Design review of a nanobody against a minor tail protein

Target, a minor tail protein or one domain of it: MMTLSEVLEHVGGKVVYRAPHVADDQPGEEGVITGASSIYAFVRFGADVGSMATPAENLTLVAPPVEEPEPES

Starting nanobody (VHH), 121 residues: QVQLQESGGGLEQPGGSLRLSCATSGVTVSRYAVGWYRQAPGKQRELVAIFFHLGHTEYADFVEGRFTISRDNAKNTVYLQMNGLRPEDTAVYYCHALRLDGYTGEELNYWGQGTQVTVSS

Predicted structure:
């Protein structure tokens, strides 16, 4: 569902990965975008400290990158 | 140490079949996108097939349904079943594993040494 451009705009965002052959009633796997190559998104899943190369089209954005609000001065 | 070792190449006639294997050590194969690339003399290395997280597979258009990539996590091995071989499939076939390192942020690209596939006309 995402394009590679959208992945790059949302580094740190939460996504759901769904392999196309998985049945519609199966939950996807949540992960966090950590970057992208020229071809694939990099997504951290579960307790892995590293990230898997993942086609952007198999990702759906669930939450944008979260930044802690800064006090106004 | 990370090692990827291809095997199963050889000489075949058009229409024949071969099964390539990529035995991996030093990695947990399911943590990587693992694929097969090929390079014919004088040409650029090109993607043939790739196995992503949770069993999602993708193939180059030229495969035309003739090849199947698969993974055996217990054996830490990835396979390429090649059917309907054509002379234009002649190339060195390489196994490739890719992930982003969590400590350095670098792309980890591991390649095997390659196995020759030759399809006579």
């Amino acid at each position: 569902m995402m394009t590679l451009s959208e992945v790059l705009e949302h580094v740190g965002g939460k996504v759901v990965y769904r392999a196309p052959h998985v049945a519609d009633d199966q939950p996807g796997e949540e992960g966090v975008i950590t970057g992208a190559s020229s071809i694939y998104a990099f997504v951290r899943f579960g307790a892995d400290v590293g990230s898997m190369a993942t086609p952007a089209e198999n990702l759906t954005l669930v939450a944008p990158p979260v930044e802690e609000p800064e006090p106004e001065s | 140490q990370v090692q990827l070792q291809e095997s199963g190449g050889g000489l075949e006639q058009p229409g024949g079949s071969l099964r390539l294997s990529c035995a991996t050590s030093g990695v947990t194969v399911s943590r990587y996108a693992v694929g097969w690339y090929r390079q014919a003399p004088g040409k650029q290395r090109e993607l043939v097939a790739i196995f992503f997280h949770l069993g999602h597979t993708e193939y180059a258009d030229f495969v035309e349904g003739r090849f199947t990539i698969s993974r055996d996590n217990a054996k830490n091995t990835v396979y390429l079943q090649m059917n309907g071989l054509r002379p234009e499939d002649t190339a060195v076939y390489y196994c490739h594993a890719l992930r982003l390192d969590g400590y350095t942020g670098e792309e980890l690209n591991y390649w095997g040494q390659g196995t020759q596939v030759t399809v006579s006309s």

The site centres on target strands bearing Y17, E29, F42, F45 and S51 to A53. Target loops add A19 to H21, Y40, D48 to G50 and P55, and a helix adds E57 and N58. The surface thus mixes aromatic and aliphatic side chains with several acids. Numbering is sequential along each chain and follows no antibody scheme.

Every structure and verdict on binding here comes from computation, not measurement. Each mutant is made from, and compared with, the best design so far, called the incumbent. All edits are to the binder.

1. With H56V and E58Y in CDR2 and E107Q in CDR3, the modelled interface deteriorates sharply. In the incumbent, H56 rests on target P20 and hydrogen-bonds to target N58, E58 lies near the like charge of target E57, and E107 touches target F42. The mutant cannot be placed reliably, so its contacts are unknown. Valine cannot form a side-chain hydrogen bond, a loss that may outweigh any relief of charge repulsion.

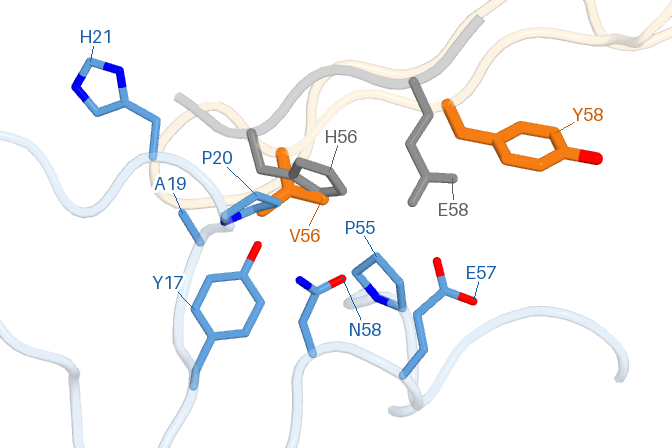
H56V and E58Y, with old side chains in gray, new ones in orange, and target residues including P20, E57 and N58 in blue. Throughout, dashed lines are the polar contacts of just the one model drawn; the text follows the consensus of the predictions, so the two can differ.

2. H53Y in CDR2 and L100G in CDR3 reduce predicted binding. Y53 still lies against target F45 and M52 but loses histidine's packing and hydrogen bonds with target Y17 and E29. G100 keeps the main-chain hydrogen bond to target S51 while giving up leucine's packing there and on target F42. Binder L98 gains target Y40, but binder R99 and Y103 lose target G50 and V49, respectively. Both edits strip contacts, so either could be responsible.

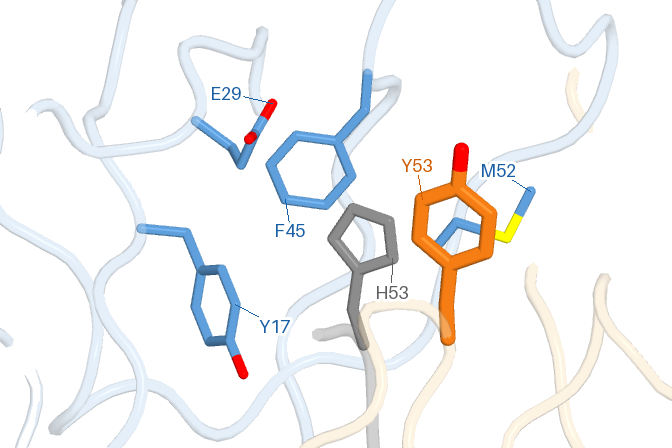
H53Y among target Y17, E29, F45 and M52.

3. Y32F in CDR1, F52Y in CDR2 and L100I make the modelled interaction much weaker. Binder Y32 only grazes target M52, whereas F52 sits against target Y40, A53 and P55. No dependable complex emerges. An added hydroxyl at 52 or branching nearer the backbone at 100 may fit poorly, conservative as these edits look.

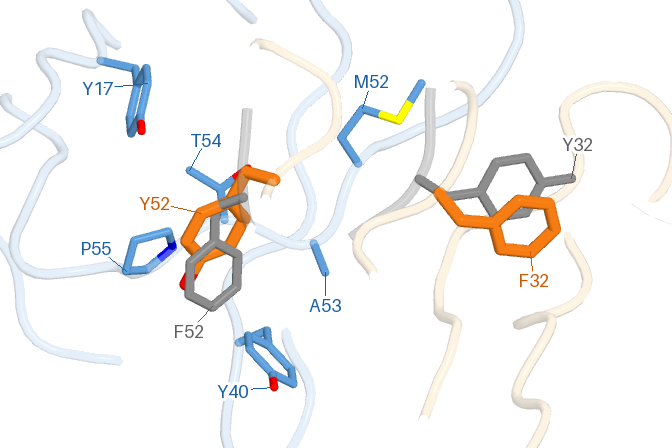
F52Y and Y32F with target Y40, M52, A53 and P55.

4. Pairing A33P in CDR1 with L54G in CDR2 greatly reduces predicted binding. Binder A33 brushes target M52 and A53, while L54 leans on target Y17 and makes a backbone hydrogen bond with target H21. The mutant's position is uncertain. Proline restricts a backbone and glycine loosens it, so altered loop shape is one possible cause.

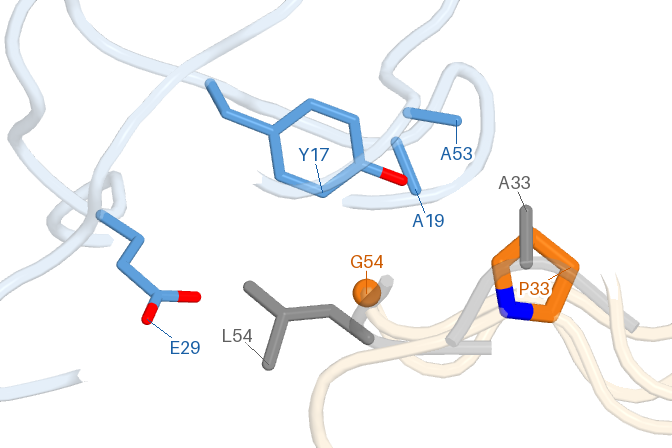
L54G and A33P beside target Y17, A19, E29 and A53.

5. After R31S in CDR1 and L98M and L100V in CDR3, the modelled interface deteriorates badly. Serine cannot keep R31's salt bridge to target D48. The two leucines both cover target F42, with L98 also reaching target A53, and flexible methionine or shorter valine might cover it less well. No trustworthy structure is available to separate these effects.

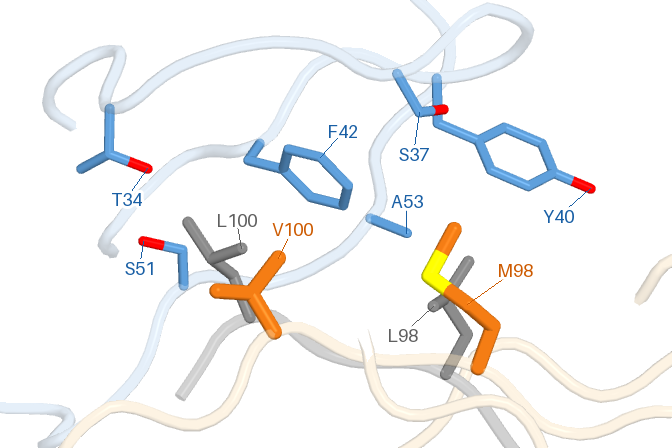
L100V and L98M near target Y40, F42, S51 and A53.

6. Y32L, L54V and the CDR3 edit D101E leave the modelled interaction far weaker. Binder Y32 and D101 only skim target M52 and G50, respectively, so L54, against target Y17 and H21, is the one substantial contact residue changed. The mutant has no reliable placement, and the old contacts do not readily explain so large a drop.

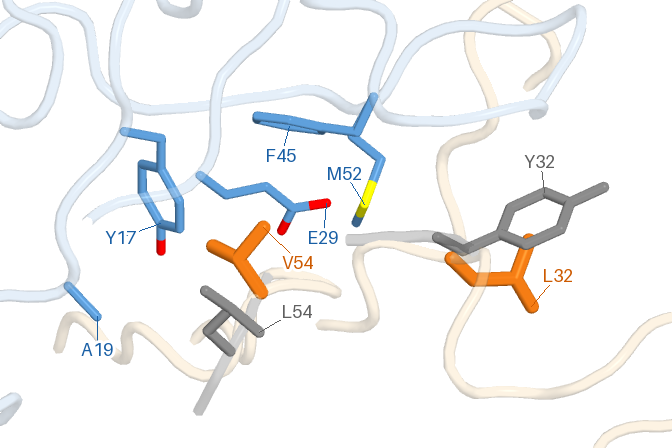
L54V and Y32L laid onto the incumbent's pose, with target Y17, A19 and M52.

7. Under E58Y and the CDR3 edit Y103D, predicted binding is greatly reduced. The first removes an acid near target E57. The second replaces a ring resting on target V49 with an acid, which neighbouring target D48 might repel, although the new arrangement is unresolved. E58Y has now appeared in two weaker mutants, so removing this like-charge pair is no assured gain.

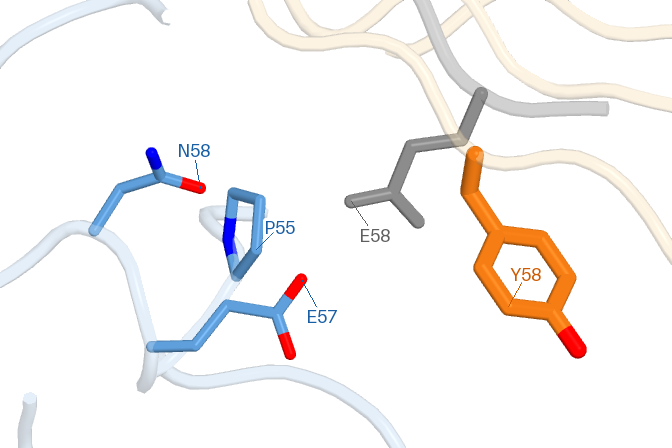
E58Y next to target P55, E57 and N58.

8. F52W and H56P, both in CDR2, cause the modelled interface to deteriorate severely. Tryptophan may be too large for F52's place against target Y40, A53 and P55. Proline cannot reproduce H56's hydrogen bond to target N58 and may also distort the backbone. Both readings are inferences, since the model finds no convincing way to dock the mutant.

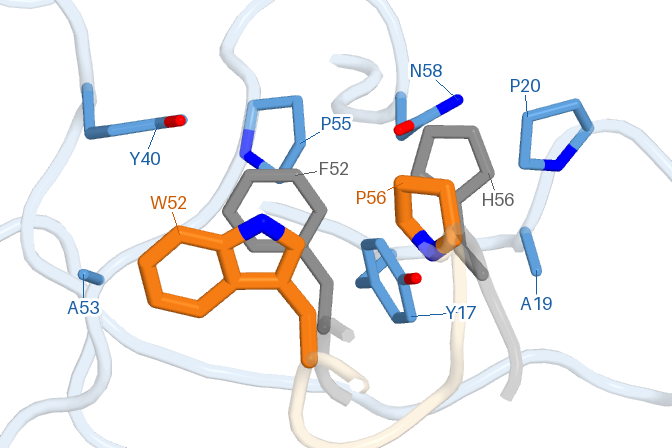
F52W and H56P with target P20, Y40, A53, P55 and N58.

9. With Y32M and Y103L, the modelled interaction gets much weaker. Two binder tyrosines, one just touching target M52 and the other lying on target V49, become nonaromatic hydrophobic residues. The new contacts cannot be assigned, and the modest old ones do not account for the result. Y32 might help support the binder's own loops.

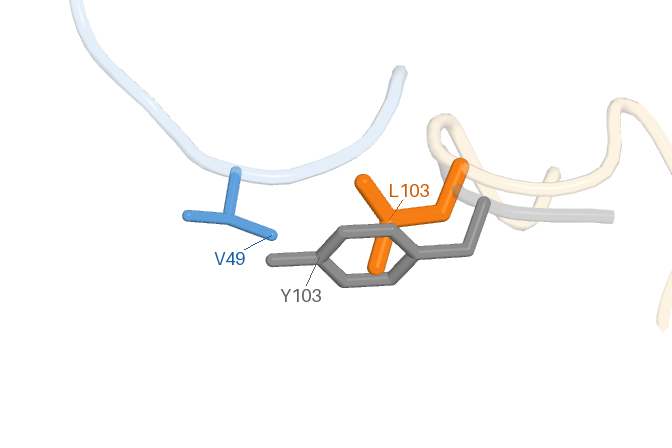
Y103L beside target V49.

10. I50R in CDR2, together with L98K and L100S, reduces predicted binding steeply. In the incumbent, I50 meets target Y40, and the leucines cover target F42, S51 and A53. The mutant yields no credible complex. Placing two charges and a small polar residue against this largely nonpolar surface probably sacrifices packing and makes shedding water more costly.

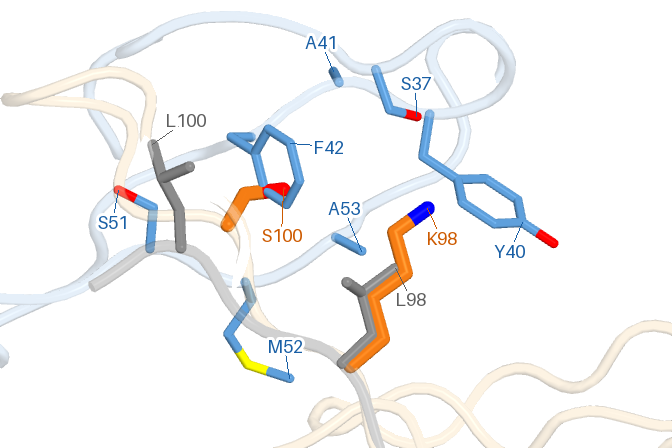
L100S and L98K laid onto the incumbent's pose, with target Y40, F42, S51 and A53.

11. When Y32M is paired with R99G in CDR3, the modelled interface deteriorates markedly. Binder R99 forms a salt bridge with target D48 and lies along target G50. Glycine removes that side chain and may loosen the loop. The mutant's geometry is uncertain, however, and Y32M also appears in mutant 9, so the lost arginine cannot take all the blame.

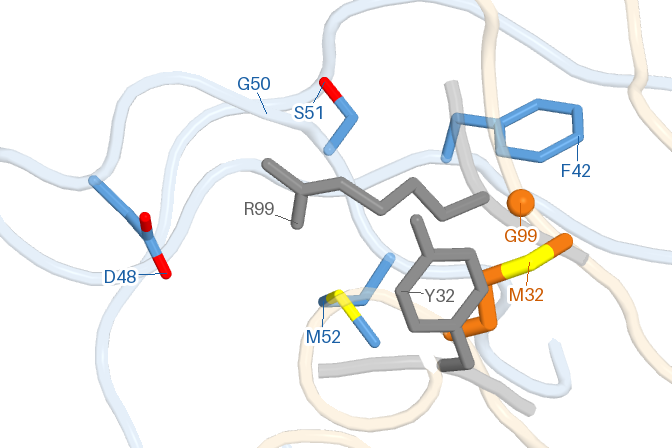
R99G and Y32M near target D48, G50, S51 and M52.

12. R31P, Y103W and the CDR2 edit G55A make the modelled interaction far weaker. Proline removes the charge that binder R31 offers target D48, and tryptophan enlarges the ring on target V49. Binder G55 has only glancing contact with target H21. With no settled structure for the mutant, the lost charge, stiffer backbone and added bulk all remain candidates.

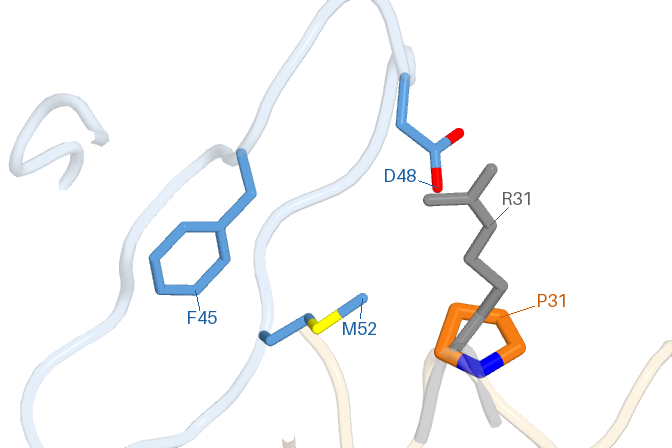
R31P with target F45, D48 and M52.

13. Following A33L, R99G and L100H, predicted binding is heavily reduced. Leucine adds bulk where A33 just reaches target M52 and A53, glycine again removes a partner for target D48, and histidine brings polarity to the contact with target F42. Any of these could hurt, and the complex is too uncertain to say which does.

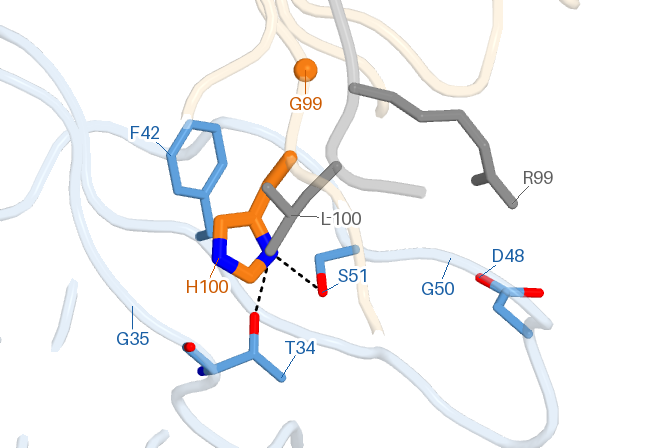
L100H and R99G among target F42, D48, G50 and S51.

14. Y32L with H56R gives a much weaker modelled interaction. Arginine can donate hydrogen bonds, but its long chain may not fit where histidine's compact ring meets target P20 and N58. The mutant cannot be positioned with confidence. Y32L, at the fringe by target M52, is shared with mutant 6 and may also contribute.

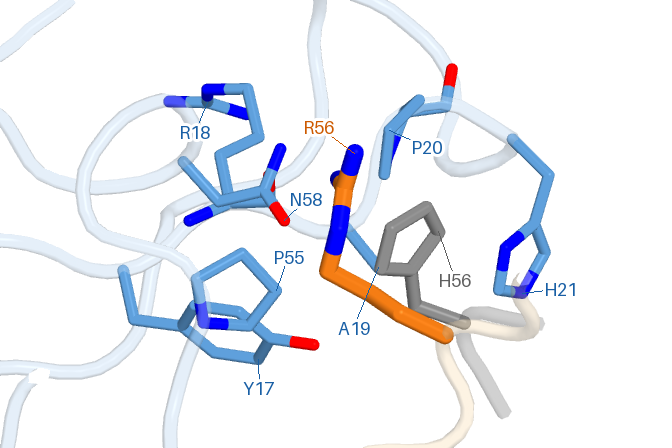
H56R laid onto the incumbent's pose, with target Y17, P20, P55 and N58.

15. With L54N, G55A and Y103R, the modelled interface improves. N54 keeps the backbone hydrogen bond with target H21 but gives up leucine's packing on target Y17. A55 still only brushes target H21, and R103 leaves target V49 without finding a steady partner. Elsewhere, binder H56 gains packing on target P55 and binder L98 on target Y40. The benefit may come from a small resettling of the loops, or from added positive charge facing an acidic target, but no edit is isolated. All three carry forward in the new incumbent.

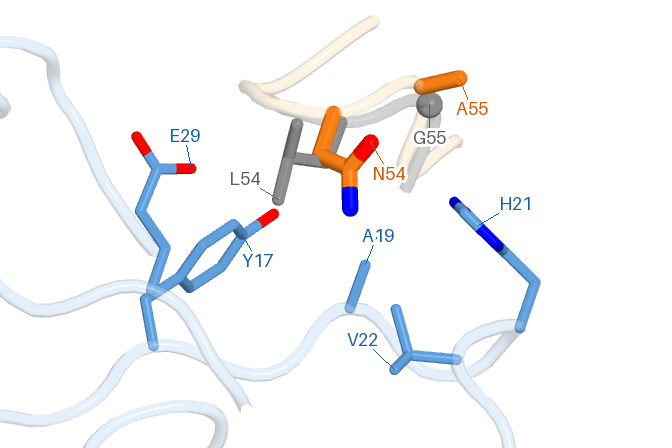
L54N and G55A beside target Y17, A19, H21 and V22.

16. H53K and L98F improve predicted binding. K53 retains histidine's backbone hydrogen bond with target Y17 and its packing on target Y17, E29, F45 and M52, while the hydrogen bond to E29 becomes a salt bridge. Lysine seems suited to this spot, offering a hydrocarbon stem to the nonpolar residues and a charged tip to the acid. F98 keeps leucine's contacts with target Y40, F42 and A53 and extends to target S37, plausibly filling this aromatic patch more fully. Binder H56 also gains a hydrogen bond to target Y17. The share of each edit is unknown, and both carry forward in the new incumbent.

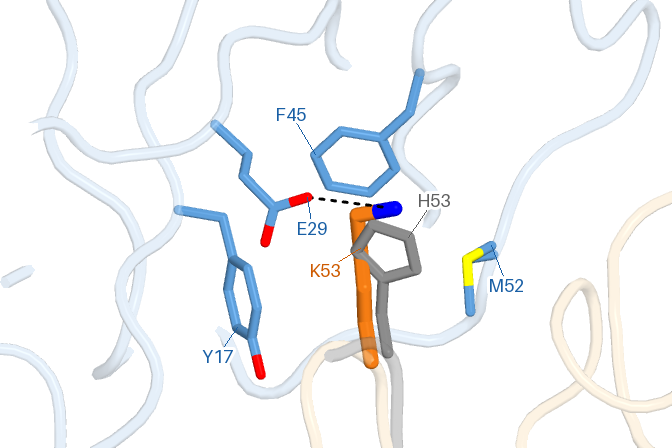
H53K among target Y17, E29, F45 and M52.

17. With L100Y and G102F in CDR3, the modelled interaction gets much weaker. Y100 preserves leucine's packing on target F42 and S51 and its main-chain hydrogen bond to S51. F102 rests on target T34, where glycine only skimmed target V49 and G50, and binder R103 picks up target V49. These contacts do not explain the loss. Strain from replacing glycine and fitting two rings into the loop is possible.

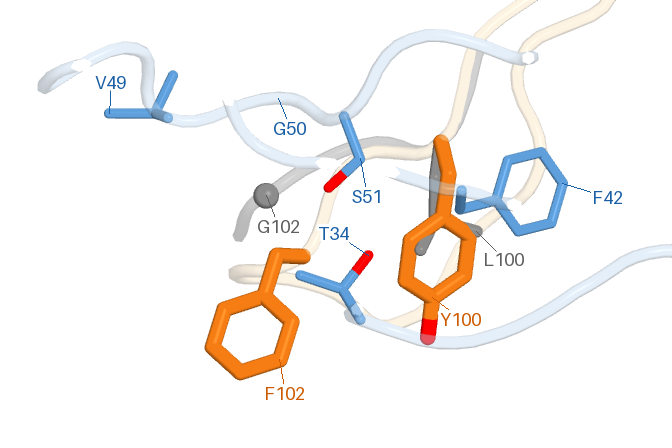
L100Y and G102F with target T34, F42, V49, G50 and S51.

18. S30G in CDR1, F52N and E107Y sharply reduce predicted binding. Binder S30 scarcely reaches target M52, E107 lies on target F42, and F52 spans target Y40, A53 and P55. No reliable placement results. Trading that ring for small, polar asparagine is a likely cost, though tyrosine at 107 might also crowd target F42.

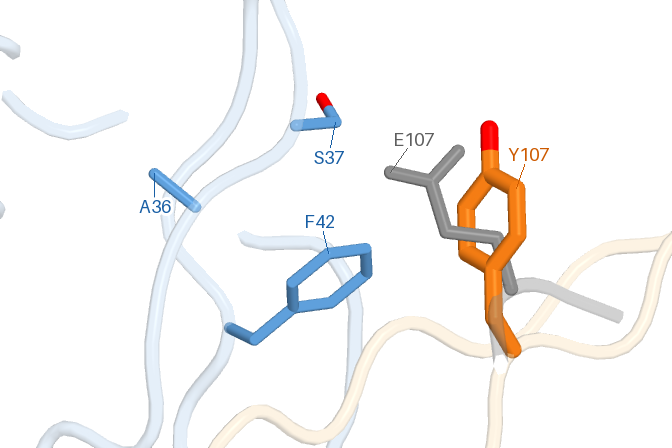
E107Y laid onto the incumbent's pose, with target A36, S37 and F42.

The best design is mutant 16, which carries H53K, L54N, G55A, L98F and Y103R. Its predicted binding is greatly improved over the start, and its interface is modelled with confidence.

Final sequence: QVQLQESGGGLEQPGGSLRLSCATSGVTVSRYAVGWYRQAPGKQRELVAIFFKNAHTEYADFVEGRFTISRDNAKNTVYLQMNGLRPEDTAVYYCHAFRLDGRTGEELNYWGQGTQVTVSS

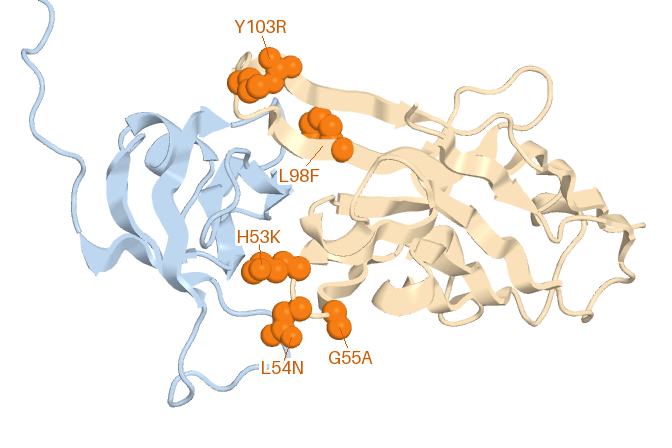
The whole final complex, with the target in pale blue, the binder in pale orange and side chains that differ from the start as orange spheres.

The predictions favor hydrophobic cover over target Y40, F42, A53 and P55, supplied by binder I50, F52, F98 and L100. Phenylalanine serves at 52 and 98, and aliphatic side chains at 50 and 100. Binder L100 also pairs its backbone with target S51, and every mutant replacing it fares worse, though always alongside other edits.

Around this core, the predictions favor positive side chains facing target acids, with binder K53 at target E29 and binder R99 at target D48. Binder R31's starting salt bridge is not among the final contacts. Histidine suits binder position 56, where it hydrogen-bonds to target Y17 and N58 and lies against target A19, P20 and P55. Binder position 54 can be polar, as asparagine keeps the backbone bond with target H21 and touches target A19, and position 103 needs no steady contact. Binder E107 remains on target F42, and binder E58 is tolerated near target E57.

The predictions argue against charged or small polar residues in the hydrophobic core, prolines in CDR1 or CDR2, glycine in place of contacting side chains, added rings at 100 and 102 together, and replacement of binder Y32 despite its slight contact. Because every mutant combines edits, these cautions apply more firmly to the combinations than to any single substitution.